# Mutations in a minibinder against a bacterial DUF3368 domain-containing protein

The starting design, an 83-residue minibinder, laid its first helix across a largely helical surface of the target, a bacterial DUF3368 domain-containing protein. All structures and binding effects described here were predicted computationally, not measured.

Target sequence: MAERRWVINASPLILLGKVNLLDLLPRITSDLLIPPAVVEVVQGGLKDDPARNWLSRATPFFMTTAPALHPTVAAWNLGKGETEVISYAVRSVEYTVIIDDLAARNCALSMGVSTQGTLGVLLLLKKDGLLERVMPFVEDLQSRGMRIDSSLVARIGMLAGEDVG

Starting design: EEEEEEEEEDEEDEEDERIFEQILEYVIELVELEKSMDGKISKEELREEVREVYKEMAKENGDNVKEDLEDKAEEFVDRLVSQ

Computed backbone of the complex, before any changes:
Amino acid sequence: MAERRWVINASPLILLGKVNLLDLLPRITSDLLIPPAVVEVVQGGLKDDPARNWLSRATPFFMTTAPALHPTVAAWNLGKGETEVISYAVRSVEYTVIIDDLAARNCALSMGVSTQGTLGVLLLLKKDGLLERVMPFVEDLQSRGMRIDSSLVARIGMLAGEDVG
Amino acid sequence: EEEEEEEEEDEEDEEDERIFEQILEYVIELVELEKSMDGKISKEELREEVREVYKEMAKENGDNVKEDLEDKAEEFVDRLVSQ
């Protein structure tokens, strides 16, 4: 399997939790880090939120010390979790930031940091043989309010080798 | 007197920025998805994708197509692909 080192933000955790895929994350990563600000955001969710419930099984992935904030990243006025994941990856370039927000992605890109969104994680799960199909999860996320451009949905289907019809 | 298309020009500039941001969002996600599958997307393929998305967004906003905005998006694409 590919050696994937990820630092992950709250949005991907919450979304992957909604479609019940969180327990697969350790199977596609060699290292998975959850900064304290991200843990805090997920813990603040509803009591029945799947990502919040998953945290009890995710303690091995918690960073014990918050990343030192990078002043340039902080100047983007992103969320605290986004600032922590990007600040960490700026100093540890082997990590990919798992993140969805456009402004956060732009910040990471401007700092030379690799990013991947929730939809990309779905493709990686299939690539590693842990999902038979991606598109039902994409459709499930859309039904829950995730806004996904229709051209991007079609491209995901093509990349996954699935019908997009 | 010669007004420089005061309000129309400002509204057009704001619309251009919104279209540019939508194009950026699409491009960033597309490149990330291709990378997740160990794929490569060529500059030419990405340029064509930008043109198609821009045309669709321009149709939704009254068919106002500006070449300098497309050029700005292409410069961003060049930076993104070079990583």

Binder Leu33 and Met37 rested on a hydrophobic patch that included target Leu119, Leu123, Ile156 and Leu159. Around it, binder Glu29 and Glu32 formed salt bridges with target Arg105, Glu34 and Glu49 with Arg155, and Asp38 with Lys127. Throughout, mutations are in the binder, and residues numbered above 83 belong to the target.

## E32G and S36A

According to the prediction, E32G with S36A made the binder no better or worse at holding the target. Gly32 kept a backbone hydrogen bond to target Gln116 but lost the Arg105 salt bridge and hydrogen bonds to Thr115 and Gly117. Ala36 gained a backbone hydrogen bond to Lys127, so opposing effects may have cancelled.

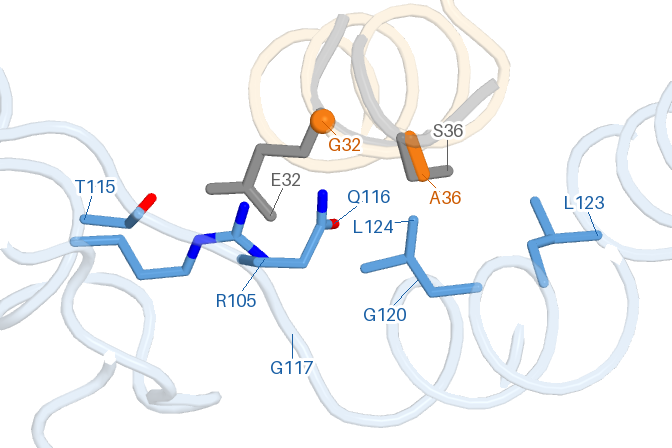
E32G and S36A near target Arg105, Thr115 and Leu124, with old side chains gray, new ones orange and target residues blue. The close-ups each come from a single predicted structure, whose polar contacts are dashed; the text counts only contacts that most of the models share.

## E29A, E32N and E49F

For E29A, E32N and E49F together, predicted binding was down from the starting design. Both salt bridges to target Arg105 disappeared, although Asn32 still hydrogen-bonded to Thr115. Phe49 exchanged the Arg155 salt bridge for contact with Ser151 and Leu152, which apparently did not repay the lost charge pairing.

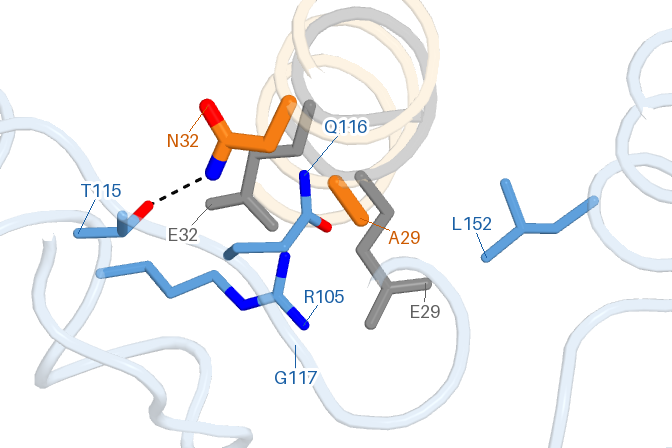
E32N and E29A beside target Arg105, Thr115 and Leu152.

## S36A

S36A alone gave what was likely a better binder than the starting design. Alanine kept serine's contact with target Leu124 and added the backbone hydrogen bond to Lys127. A helix-favoring methyl group plausibly suits this leucine-rich spot better than a hydroxyl. The result also implied that E32G had earlier offset this benefit. S36A was carried forward.

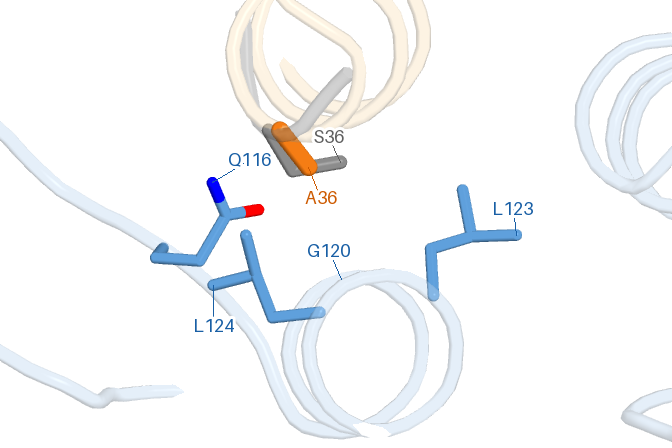
S36A beside target Gly120, Leu123 and Leu124.

## E25I and I28R

Relative to the best design so far, E25I with I28R sharply lowered predicted affinity. Ile25 still met target Leu102, but binder Glu21 no longer did. Arg28 retained isoleucine's contact with Leu109 and lost that with Arg105. Placing a positive charge near Arg105 may have been costly, though neither mutation was tested alone.

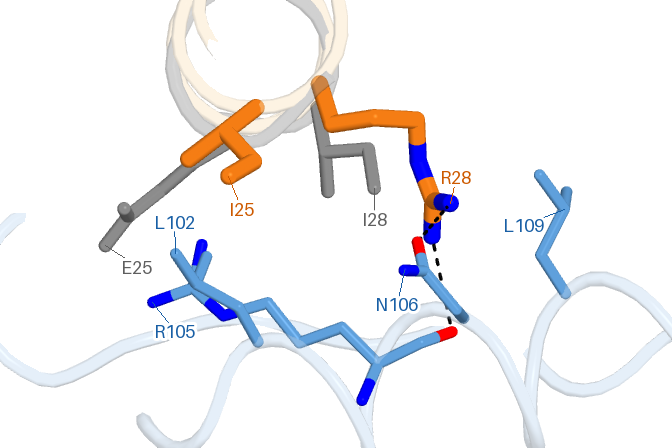
I28R and E25I beside target Leu102, Arg105 and Leu109.

## E25K, Y26H and E29Q

With E25K, Y26H and E29Q, binding was expected to stay level with the best design so far. Lys25 remained against target Leu102, while His26 lost tyrosine's contact with Ser151 but hydrogen-bonded to Asp149. Gln29 lay against Arg105 and Leu152 without the salt bridge, which was therefore probably dispensable or compensated.

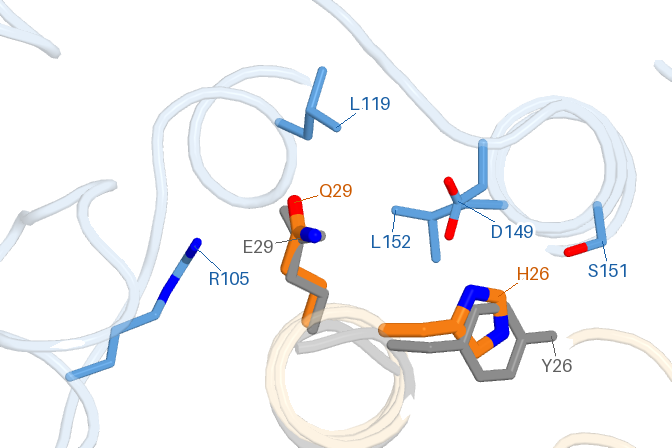
E29Q and Y26H beside target Arg105, Asp149 and Leu152.

## E29V, E32D and D38N

E29V, E32D and D38N were predicted to weaken the binder's hold. Val29 lost contact with target Arg105, and Asn38, in the loop after the first helix, gave up the Lys127 salt bridge. The shorter Asp32 still paired with Arg105 but no longer reached the Gly117 backbone. Any of these losses could have contributed.

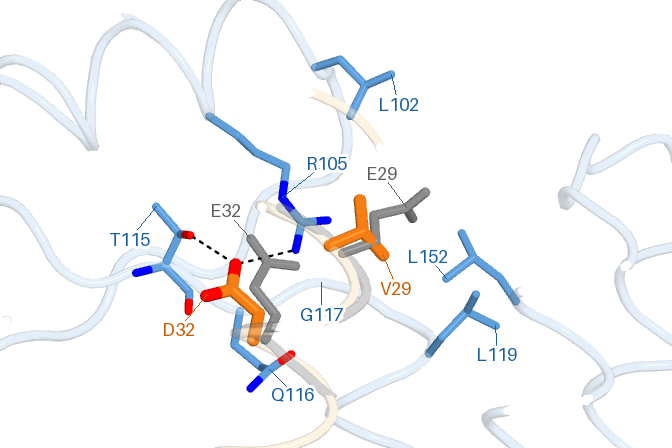
E32D and E29V beside target Arg105, Gly117 and Leu152.

## E34D

Computed binding was flat for E34D. Shortening the side chain broke the salt bridge to target Arg155 and left only a glancing contact with Leu159, while binder Leu24 picked up Leu102. This salt bridge appeared to contribute little.

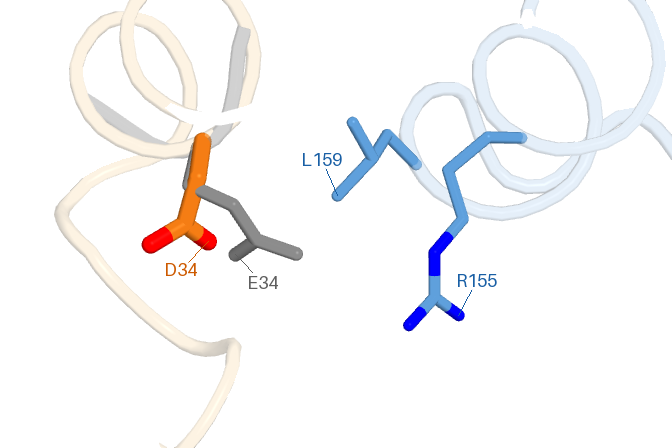
E34D beside target Arg155 and Leu159.

## E29D and E32G

E29D with E32G was likely a far poorer binder than the best design so far. Asp29 preserved the salt bridge to target Arg105, but Gly32 kept only its backbone bond to Gln116, and binder Ala36 lost its bond to Lys127. Removing the Glu32 side chain probably mattered, and the shorter Asp29 may have added to the cost.

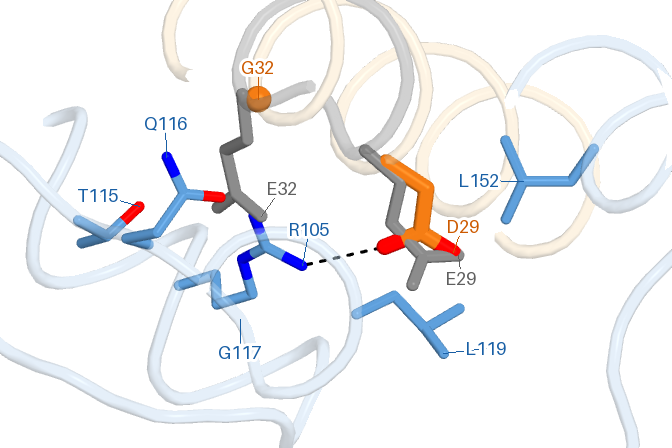
E32G and E29D beside target Arg105, Thr115 and Gln116.

## E32W and E34Q

E32W with E34Q greatly lowered modelled affinity. Neither new residue could be placed reliably, so their contacts offered no explanation. Both replaced salt-bridging glutamates, and bulky tryptophan may fit poorly in the polar site formed by target Arg105, Thr115 and Gly117.

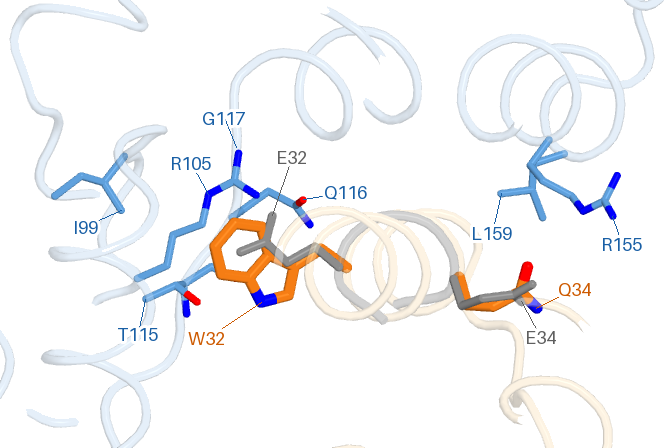
E32W and E34Q with target Arg105, Thr115 and Arg155.

## I28M and E34N

With I28M and E34N, binding was expected to match the best design so far. Met28 kept contact with target Arg105 and Leu109 and extended to Asn106. Asn34 traded the Arg155 salt bridge for contact with Leu159, again suggesting that position 34 was tolerant.

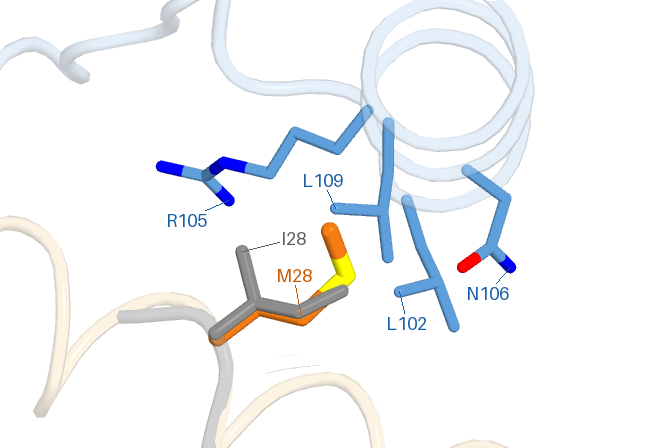
I28M beside target Arg105, Asn106 and Leu109.

## E29K

According to the prediction, E29K left the binder's hold about the same. Lysine replaced the salt bridge with a like charge near target Arg105, yet still lay against Arg105 and Leu152. Packing may thus matter more than charge at this position.

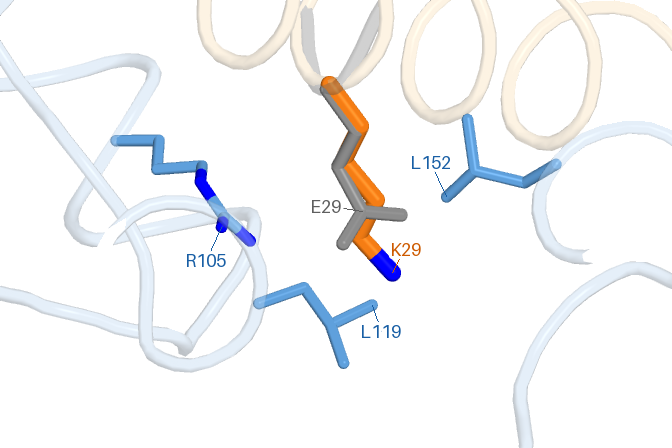
E29K beside target Arg105, Leu119 and Leu152.

## L33I and E34S

Predicted binding was flat for L33I with E34S. Ile33 kept leucine's hydrophobic partners and also reached target Arg155 and Leu159. Ser34 lost the Arg155 salt bridge, and binder Ala36 its bond to Lys127. The hydrophobic patch seemed to accept either aliphatic side chain.

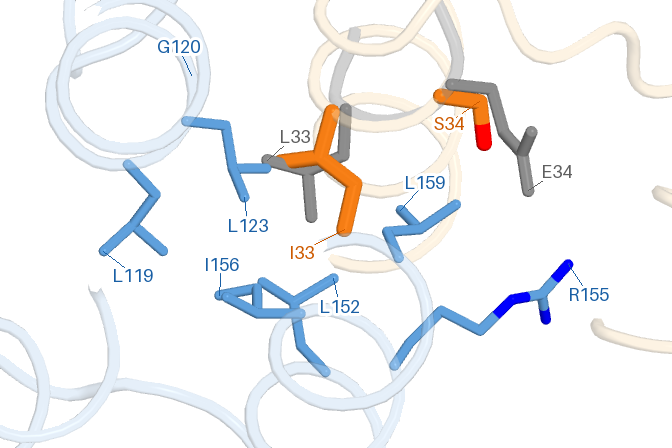
L33I and E34S beside target Leu119, Leu123, Arg155 and Ile156.

## I28Y and V53K

I28Y with V53K was likely a better binder than the best design so far. Where isoleucine had met target Arg105 and Leu109, Tyr28 also covered Leu102 and Asn106 and hydrogen-bonded to the latter. On the second helix, Val53 had lacked a consistent partner, whereas Lys53 formed a salt bridge with Asp149 and a hydrogen bond with Ser151. The broad ring, the new charge pair or both could explain the gain. Both mutations were carried forward.

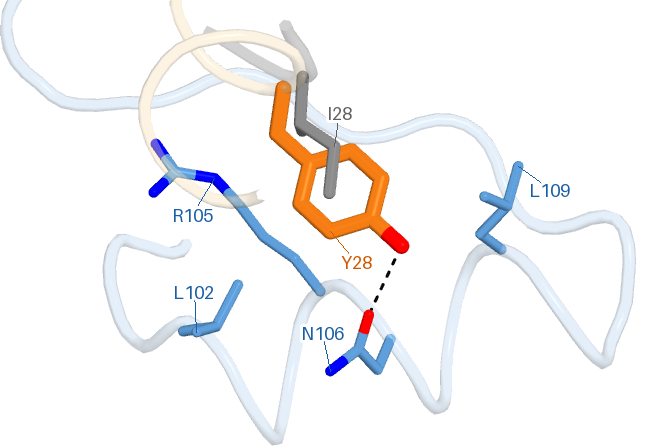
I28Y beside target Leu102, Arg105, Asn106 and Leu109.

## G39V

G39V neither raised nor lowered predicted affinity appreciably. The loop glycine had made no lasting target contact, and valine only grazed Leu159, presumably too lightly to matter.

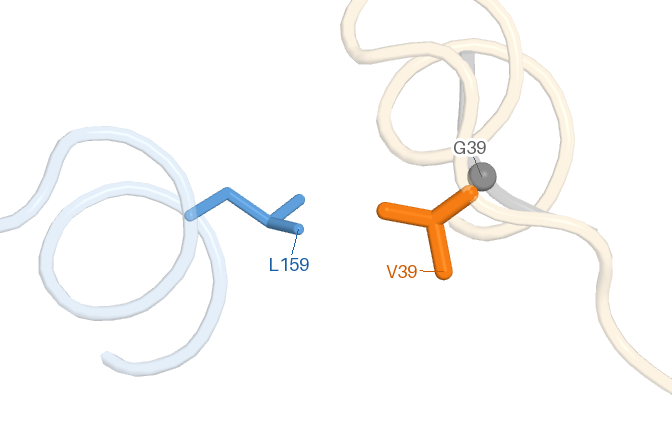
G39V beside target Leu159.

## E25T, M57K and R79Q

With E25T, M57K and R79Q, binding was expected to increase over the best design so far. Thr25 only brushed target Leu102 and Arg105, whereas glutamate had rested against Leu102. Position 57, on the second helix, still had no regular partner, and Gln79, on the third, came just within reach of Leu109. These contacts did not explain the gain, although new hydrogen bonds from binder Tyr28 to the Arg105 and Asn106 backbone suggested an indirect effect. All three mutations were carried forward.

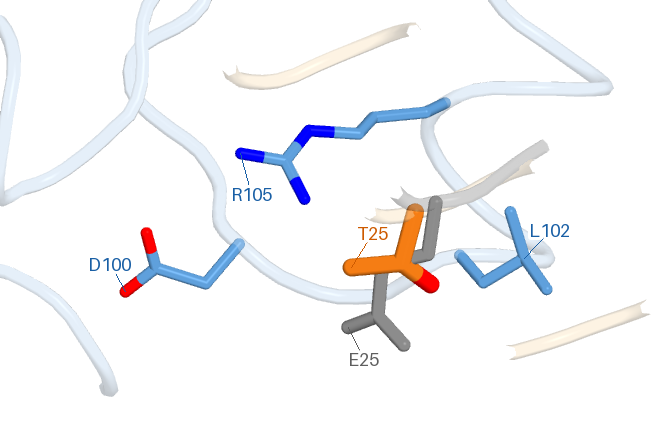
E25T beside target Asp100, Leu102 and Arg105.

## E21K, Y26H and E29R

E21K, Y26H and E29R were predicted to make the binder worse at holding the target. Lys21 stayed against target Leu102, but His26 lost Ser151 and binder Tyr28 lost Leu109. Arg29 hydrogen-bonded to the Arg147 backbone while replacing the Arg105 salt bridge with a like charge. Because E29K had been tolerated, repulsion alone seemed an insufficient explanation; disturbed packing may have contributed.

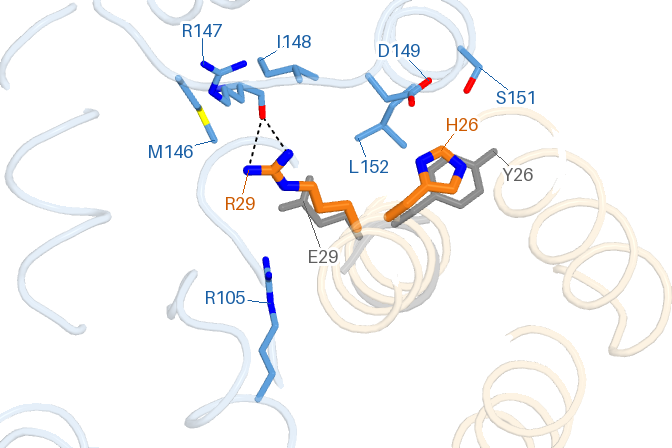
E29R and Y26H beside target Arg105, Arg147, Asp149 and Leu152.

## The final design

The best design overall combined E25T, I28Y, S36A, V53K, M57K and R79Q. It was predicted to bind far better than the starting design, with a confidently modelled interface.

Final design: EEEEEEEEEDEEDEEDERIFEQILTYVYELVELEKAMDGKISKEELREEVREKYKEKAKENGDNVKEDLEDKAEEFVDQLVSQ

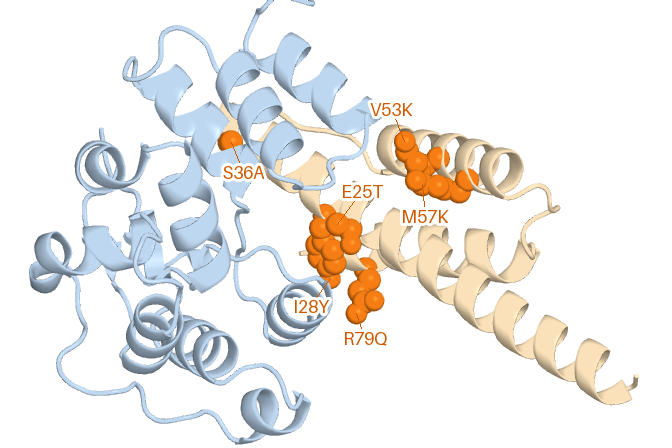
The final complex, with the target pale blue, the binder pale orange and side chains that differ from the start as orange spheres.

## What the predictions favored

The predictions favored a first helix that matched both the nonpolar and polar parts of the target. Leucine or isoleucine suited binder position 33, and alanine was preferred to serine at 36, the only gain traced to a single mutation. Binder Met37, Phe76 and Leu80 supplied further hydrophobic contact but were never varied. At 32, glutamate had the length and charge to connect target Arg105, Thr115 and Gly117. Tyrosine at 28 was favored together with lysine at 53, which faced target Asp149, and Thr25, Lys57 and Gln79 were favored as a group.

Not every salt bridge appeared necessary: position 34 accepted smaller polar residues, and position 29 accepted glutamine or lysine with its packing preserved. The predictions argued most consistently against shortening, removing or enlarging the Glu32 side chain. Arginine at 28 or 29, near target Arg105, also looked best avoided, although each was tested only alongside other mutations.